Researcher: The binder covers a surface made mostly of loops, with charged residues around a few exposed hydrophobic ones. The target is the oxoglutarate dehydrogenase inhibitor from Planctomycetaceae: MKKLVLTSPALANSRVELTGDQLPVVLGRSKQVDITIQDELLSRQHSEIRLNDFGQFEIHDMDSTNLTIVNGHDITCHVLQTGDRIFLGDTEIAVEVLASQTEEFSEQTTREIPALPEEDEA

The starting design is a helical, 70-residue minibinder: NEVEEMIRVFRIYRYLKRNGASNRELAEYYKRRFREFLRRYRNDPAFRRAQKDLAEEGEEEKARRAAAAQ

Predicted complex (target, then binder):
């Protein structure tokens, strides 16, 4: 199962890790949302992260006053990728999406190259 | 006055957004203008105060609507 990692000094322990079974989660200034951020420019319910039908993490703006900015652009909905930078008010959040190692088999990349016989000249 | 213009632009955007899909292109235009004010003046104390005031105004309105619904 994929893991979404959010990193910011404004987050508890500077880091929040989420899997799809924990979604949706709301980010905002309110103490009653899932991820509370102390920033006066945020709406109480500002943005929401959810899992789309393709198993991708999406961030949605919840009609915020000062907008949800991703990579310099105001968005209504955005599929999150590693390297994305989210700005909510003055708060910056770095995004990392980690692939799960829990596929039913471990990744097996061992490939043996058969040795080819060399011709001897005799 | 650029701060007053930013506030006017935001309020036009919110009006257009609340009043439906027939205004989507125009709402997007005013949203982009508001975003440009936020970017251009992000370090200006008067603009930052206006951003905070607008956020509080929105929350006060939501609270009034919630109280009226009880």
């Amino acid at each position: 199962m994929k893991k979404l990692v959010l990193t910011s000094p404004a987050l508890a322990n500077s880091r929040v890790e989420l899997t799809g079974d924990q979604l949706p989660v709301v980010l905002g200034r309110s103490k009653q949302v899932d991820i509370t951020i102390q920033d006066e420019l945020l709406s109480r319910q500002h943005s929401e992260i959810r899992l789309n039908d393709f198993g991708q993490f999406e961030i949605h703006d919840m009609d915020s006053t000062n907008l949800t900015i991703v990579n310099g652009h105001d968005i209504t909905c955005h599929v999150l990728q590693t390297g994305d930078r989210i700005f909510l008010g003055d708060t910056e959040i770095a995004v990392e999406v980690l692939a799960s190692q829990t596929e039913e088999f471990s990744e097996q990349t061992t490939r043996e190259i058969p040795a080819l016989p060399e011709e001897d000249e005799a | 006055n650029e701060v007053e213009e930013m506030i006017r632009v935001f309020r036009i955007y919110r009006y257009l957004k609340r009043n439906g899909a027939s205004n989507r292109e125009l709402a997007e235009y005013y949203k982009r203008r508001f975003r440009e004010f936020l970017r251009r003046y992000r370090n200006d104390p008067a603009f930052r105060r206006a951003q905070k005031d607008l956020a509080e105004e929105g929350e006060e309105e939501k609270a009034r609507r919630a109280a009226a619904a009880q």

Modeller: All structures and binding effects here are computed, not measured. Each trial makes substitutions in the working design, the best binder so far.

Researcher: The first trial pairs F34L in helix 2 with E59Y in helix 3. F34 grazes target T65, N66 and L67; E59 lies against target S43 and R44, hydrogen bonding to R44's backbone. What would you anticipate?

Modeller: A large predicted decline. No reliable pose emerges, so contacts cannot explain it.

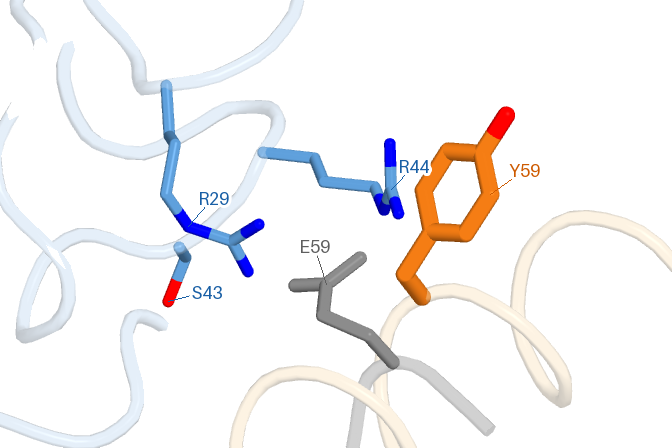
E59Y near target R29, S43 and R44, with the old side chain gray, the new one orange and target residues blue. Only one of the repeated predictions is pictured each time, with dashes for its possible hydrogen bonds; some don't hold up in repeat predictions, and the text doesn't count them.

Researcher: Is F34K with Q51R predicted to strengthen or weaken binding? Q51, in helix 3, contacts target L41 and N66, and its backbone hydrogen bonds to N66.

Modeller: To weaken it greatly, again without a dependable pose. Both trials remove binder F34, so its ring may matter, though neither isolates it.

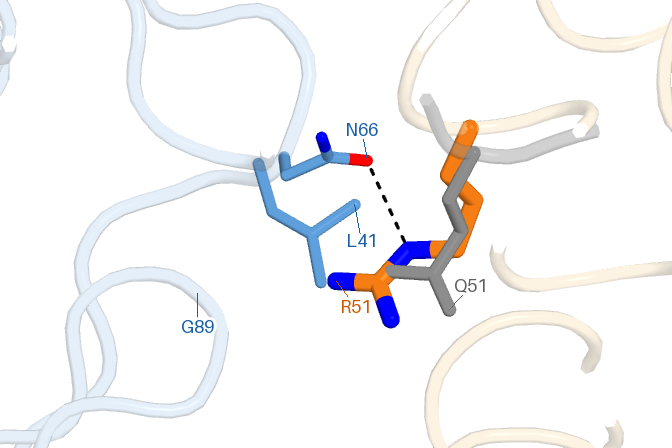
Q51R beside target L41, N66 and G89.

Researcher: How should R14Y, L38F and E56D together rank? R14 in helix 1 has no lasting contact, L38 in helix 2 brushes target N66, and E56 in helix 3 brushes target R29.

Modeller: Far below the working design in predicted binding. The placement is too uncertain to suggest why.

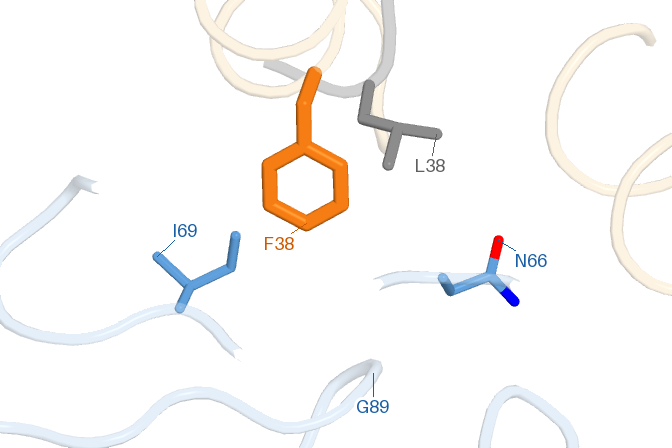
L38F laid onto the earlier pose, near target N66, I69 and G89.

Researcher: Does Q51R with K52A improve affinity? Q51 sits against target L41 and N66, and neighbouring K52 forms a salt bridge with target E40.

Modeller: Yes, predicted affinity rises greatly, and both substitutions carry forward. R51 keeps its predecessor's contacts and adds a hydrogen bond to target N66. A52 still touches target E40, whose salt bridge passes to binder R49, while binder R42 meets target F87. Arginine's reach and hydrogen bond donors may help, but the substitutions share the credit.

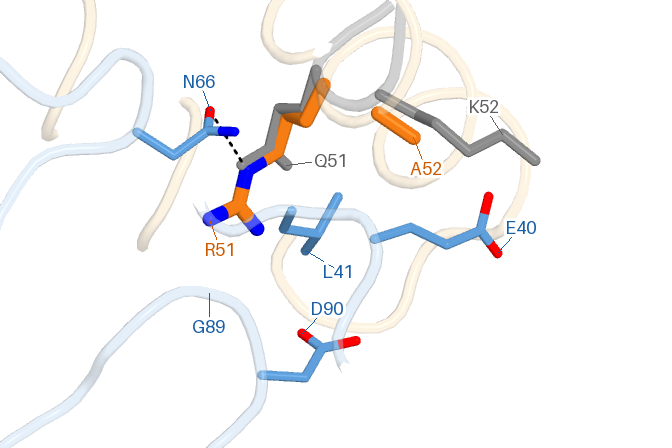
Q51R and K52A with target E40, L41, N66 and D90.

Researcher: What would you expect from E56D with E59Q? E56 now pairs with target R29, and E59 still meets target S43 and R44.

Modeller: A steep decline in modelled binding. D56 keeps the salt bridge, but Q59 only rests against target R44, without the backbone hydrogen bond, and binder R42 leaves target F87. Losing a negative charge near two target arginines is a plausible cause.

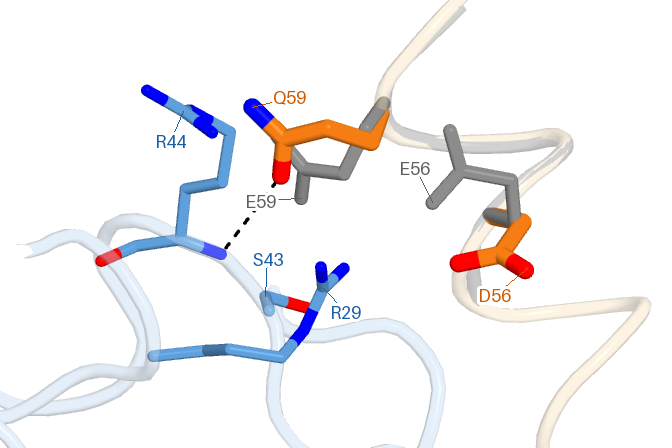
E59Q and E56D with target R29, S43 and R44.

Researcher: Do K17R and R48E strengthen or weaken binding? K17 in helix 1 forms a salt bridge with target D63, as R48 in helix 3 does with target D90.

Modeller: They are predicted to weaken it sharply. R17 keeps its bridge, but E48 puts a negative charge beside target D90, and binder R49 loses its bridge to target E40. Repulsion probably contributes.

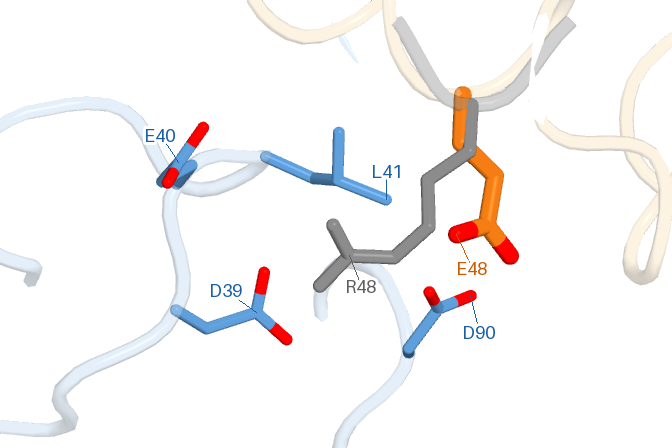
R48E among target D39, E40, L41 and D90.

Researcher: Where does R48K with E59D rank? These shorten the partner of target D90 and the acid against target S43 and R44.

Modeller: Above the working design in the predictions, so both are kept. K48 preserves the salt bridge. D59 retains the old contacts and adds a bridge to target R29, which binder E56 gives up. Binder K62 gains hydrogen bonds to the backbone of target Q45 and M62. The shorter acid may fit this basic site better, though its effect is not isolated.

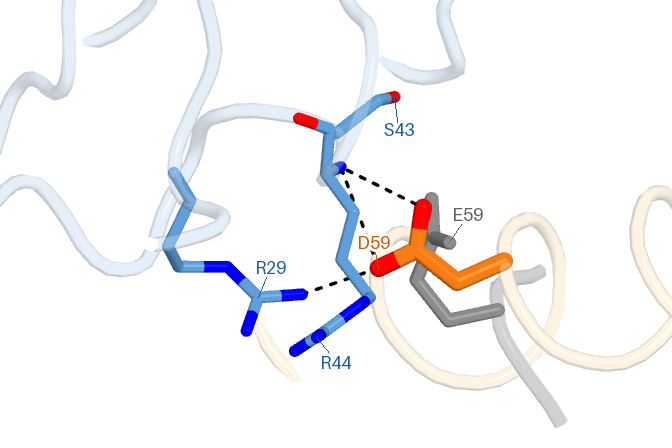
E59D with target R29, S43 and R44.

Researcher: Does affinity improve with K48M and L54D, both in helix 3? K48 pairs with target D90, while L54 only skims target T65.

Modeller: No, predicted affinity drops steeply. M48 cannot form the bridge, and D54 remains peripheral. Binder Y13 gains contacts with target L67 and D74, but binder K17 and K31 lose their bridges to target D63 and D74. The lost charge pairs likely outweigh the gains.

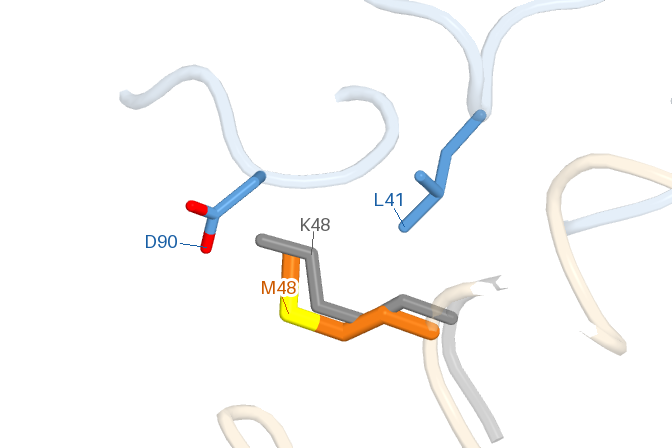
K48M beside target L41 and D90.

Researcher: What do you anticipate for K48E, R49L and A52L? K48 bridges to target D90, R49 bridges to target E40, and A52 rests against that same glutamate.

Modeller: A large computed decline. L52 reaches target E40 and L41, but L49 has no stable contact and E48 faces the like charge of target D90. This acidic edge seems to need positive partners.

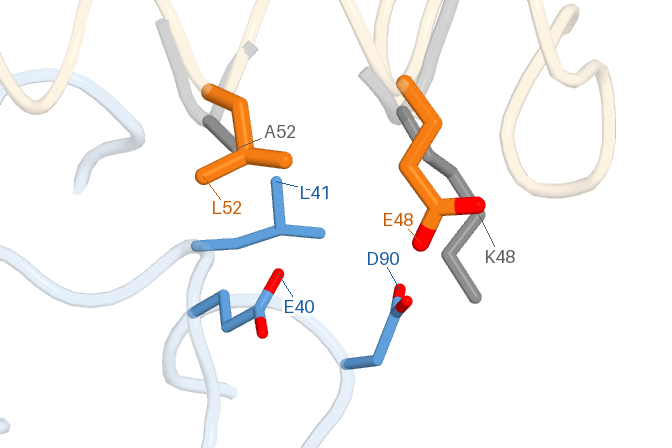
K48E and A52L with target E40, L41 and D90.

Researcher: Is binding stronger or weaker with R42N and D59F? R42, in a loop, contacts target F87 and bridges to D90; D59 engages target R29, S43 and R44.

Modeller: Much weaker, by prediction. N42 hardly reaches target D90, and F59 has no persistent contact. Binder E56 recovers its bridge to target R29, apparently too little to replace two charged anchors.

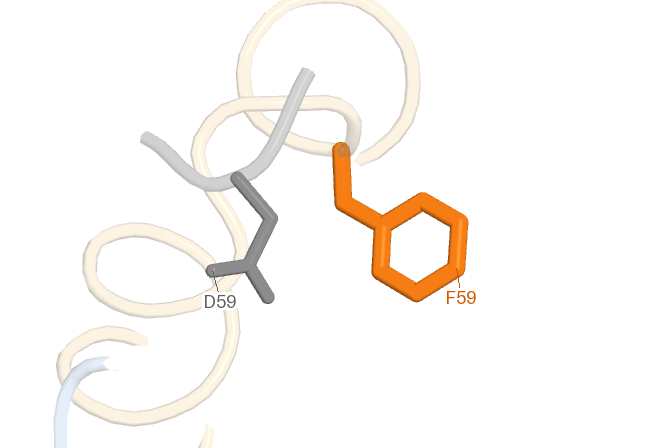
D59F, with the old binder laid onto the new pose and no target residue close enough to draw.

Researcher: How do K31R, L38I and R65L rank together? In helix 2, K31 touches target L67 and bridges to D74, and L38 now lies against target N66. R65, in helix 3, grazes target D63.

Modeller: Above the working design in predicted binding, and all three carry forward. R31 keeps the bridge and adds a hydrogen bond to the backbone of target I75. I38 contacts both target N66 and L67, while L65 makes no steady contact. The added bond and hydrophobic packing could each contribute.

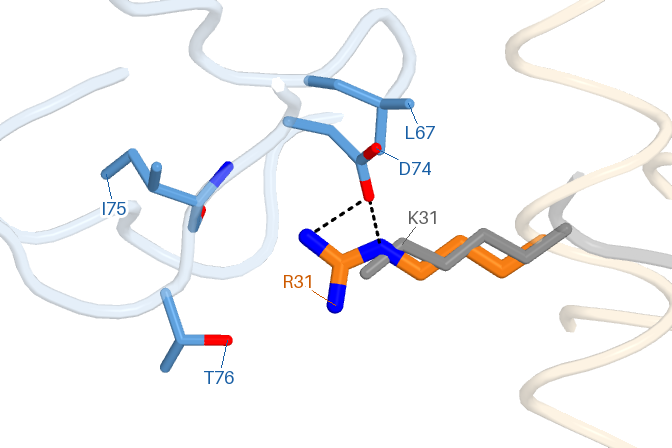
K31R with target L67, D74, I75 and T76.

Researcher: Does I38T with A55Y improve affinity? I38 covers target N66 and L67, and A55 in helix 3 sits against target T65.

Modeller: No, expected affinity falls greatly, with no trustworthy pose. Tyrosine might crowd a spot suited to alanine, or threonine might weaken hydrophobic packing, but both ideas are conjecture.

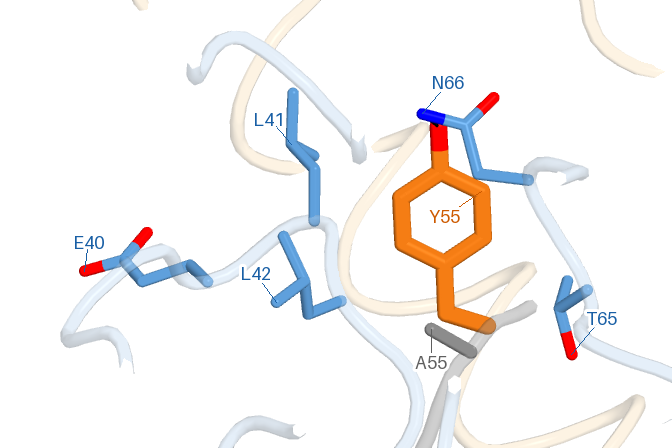
A55Y near target L41, T65 and N66.

Researcher: What would R31V with K62G do? R31 holds target D74 and I75, and K62 in helix 3 now hydrogen bonds to the backbone of target M62 and D63.

Modeller: Predicted binding declines severely, and the pose is unresolved. Neither new residue can donate side-chain hydrogen bonds, and glycine may also loosen the helix.

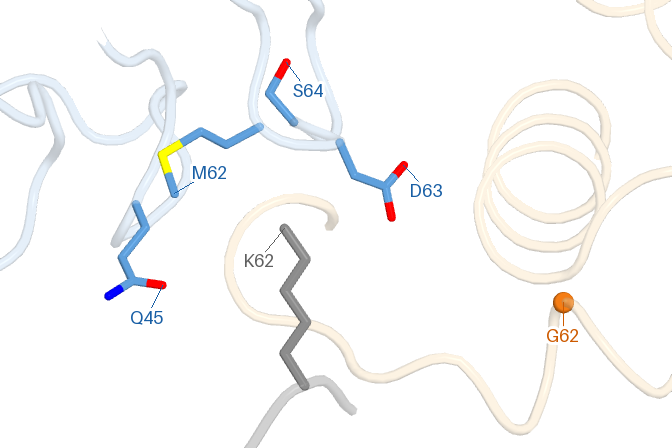
K62G laid onto the earlier pose, near target Q45, M62, D63 and S64.

Researcher: Would R42D with D59I strengthen or weaken binding? R42 now rests on target A122, and D59 still engages target R29, S43 and R44.

Modeller: The prediction is much weaker binding. D42 sits near the like charge of target D90. I59 touches target R44 without a salt bridge or hydrogen bond, although binder E56 picks up target R29. Charge matching probably suffers at both positions.

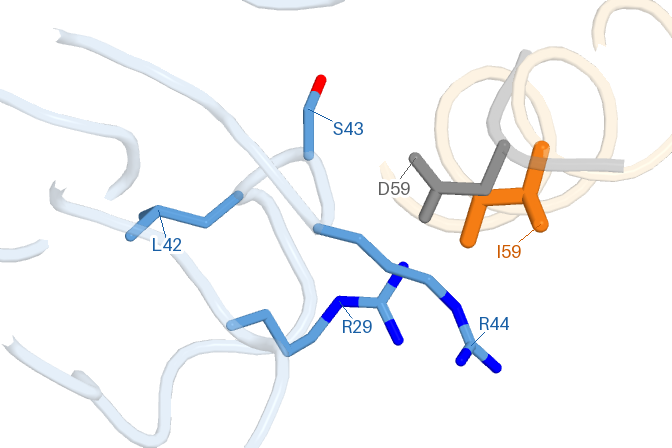
D59I with target R29, L42, S43 and R44.

Researcher: Where would K17N with R51Y rank? K17 pairs with target D63, while R51 lies against target L41 and hydrogen bonds to N66.

Modeller: Far below the working design in modelled binding. N17 loses the bridge. Y51 keeps the packing and backbone bond but lacks the extra hydrogen bond to target N66, and binder A55 leaves target T65. Packing alone seems a poor replacement for those polar contacts.

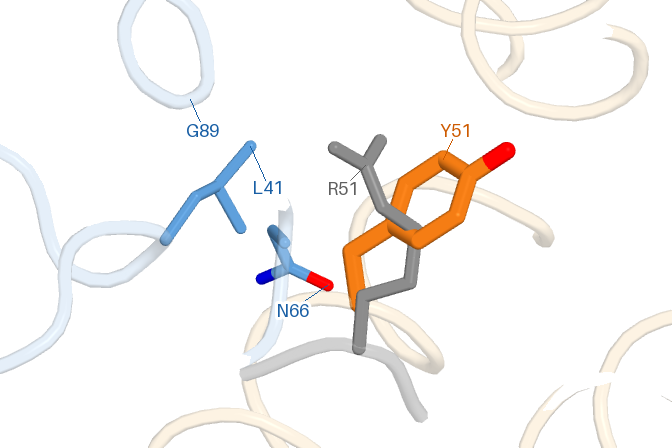
R51Y beside target L41, N66 and G89.

Researcher: Do R35G, R42L and A52R improve affinity? R35 in helix 2 spans target L67, I69 and D74 and bonds to the backbone of target G72 and A122. R42 touches target A122, and A52 target E40.

Modeller: No, predicted affinity drops. R52 gains a salt bridge with target E40, but G35 and L42 make only glancing contacts. The bridge may partly offset what the two lost arginines supply.

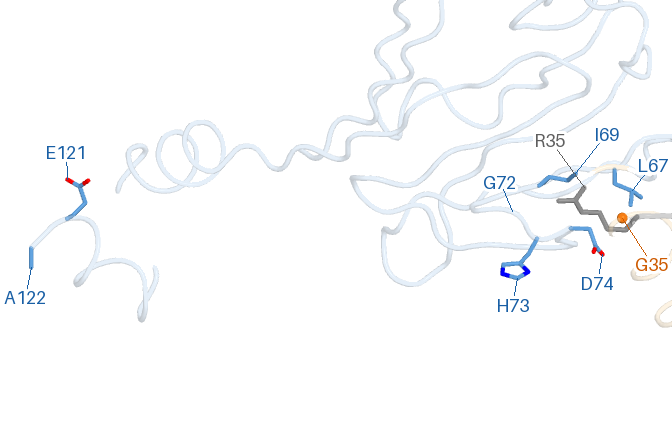
R35G with target L67, I69, G72, D74 and A122.

Researcher: What do you expect from R42K, A52D and L54Y? R42 meets target A122, A52 meets target E40, and L54 brushes target T65.

Modeller: A large predicted decline, with no credible pose to explain it. Repulsion between D52 and target E40 is one possibility.

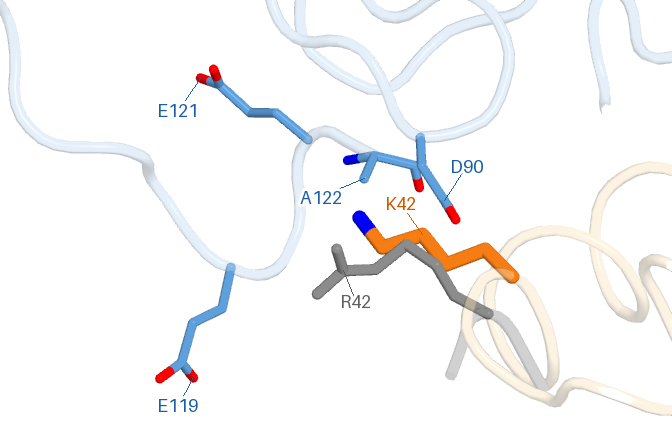
R42K laid onto the earlier pose, near target D90, E119, E121 and A122.

Researcher: Which design is best overall?

Modeller: The one carrying K31R, L38I, R48K, Q51R, K52A, E59D and R65L. It has a confidently modelled interface and is predicted to bind far better than the start: NEVEEMIRVFRIYRYLKRNGASNRELAEYYRRRFREFIRRYRNDPAFKRARADLAEEGDEEKARLAAAAQ

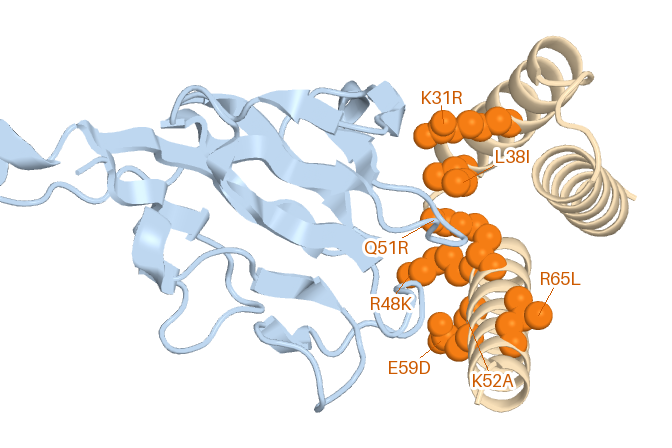
The final complex, with the target pale blue, the binder pale orange and side chains that differ from the start as orange spheres.

Researcher: What does this target want from a binder?

Modeller: The predictions favor positive side chains at binder positions 17, 31 and 48, facing target D63, D74 and D90. They also favor an acid at 59, where aspartate reaches both target R29 and the backbone of R44. Long hydrogen bond donors suit binder 35, 51 and 62, with R51 engaging target N66 and the others bonding to the target's backbone. Between these, binder F34 and I38 cover target L67, binder F10 and A55 meet target T65, and alanine suffices at 52.

The predictions disfavor acids at binder 42, 48 or 52, near target D90 and E40, along with neutral residues at 59 and glycine at 35 or 62. Replacing F34 or enlarging A55 also looks risky. Every trial combines substitutions, so each preference for a single position remains an inference.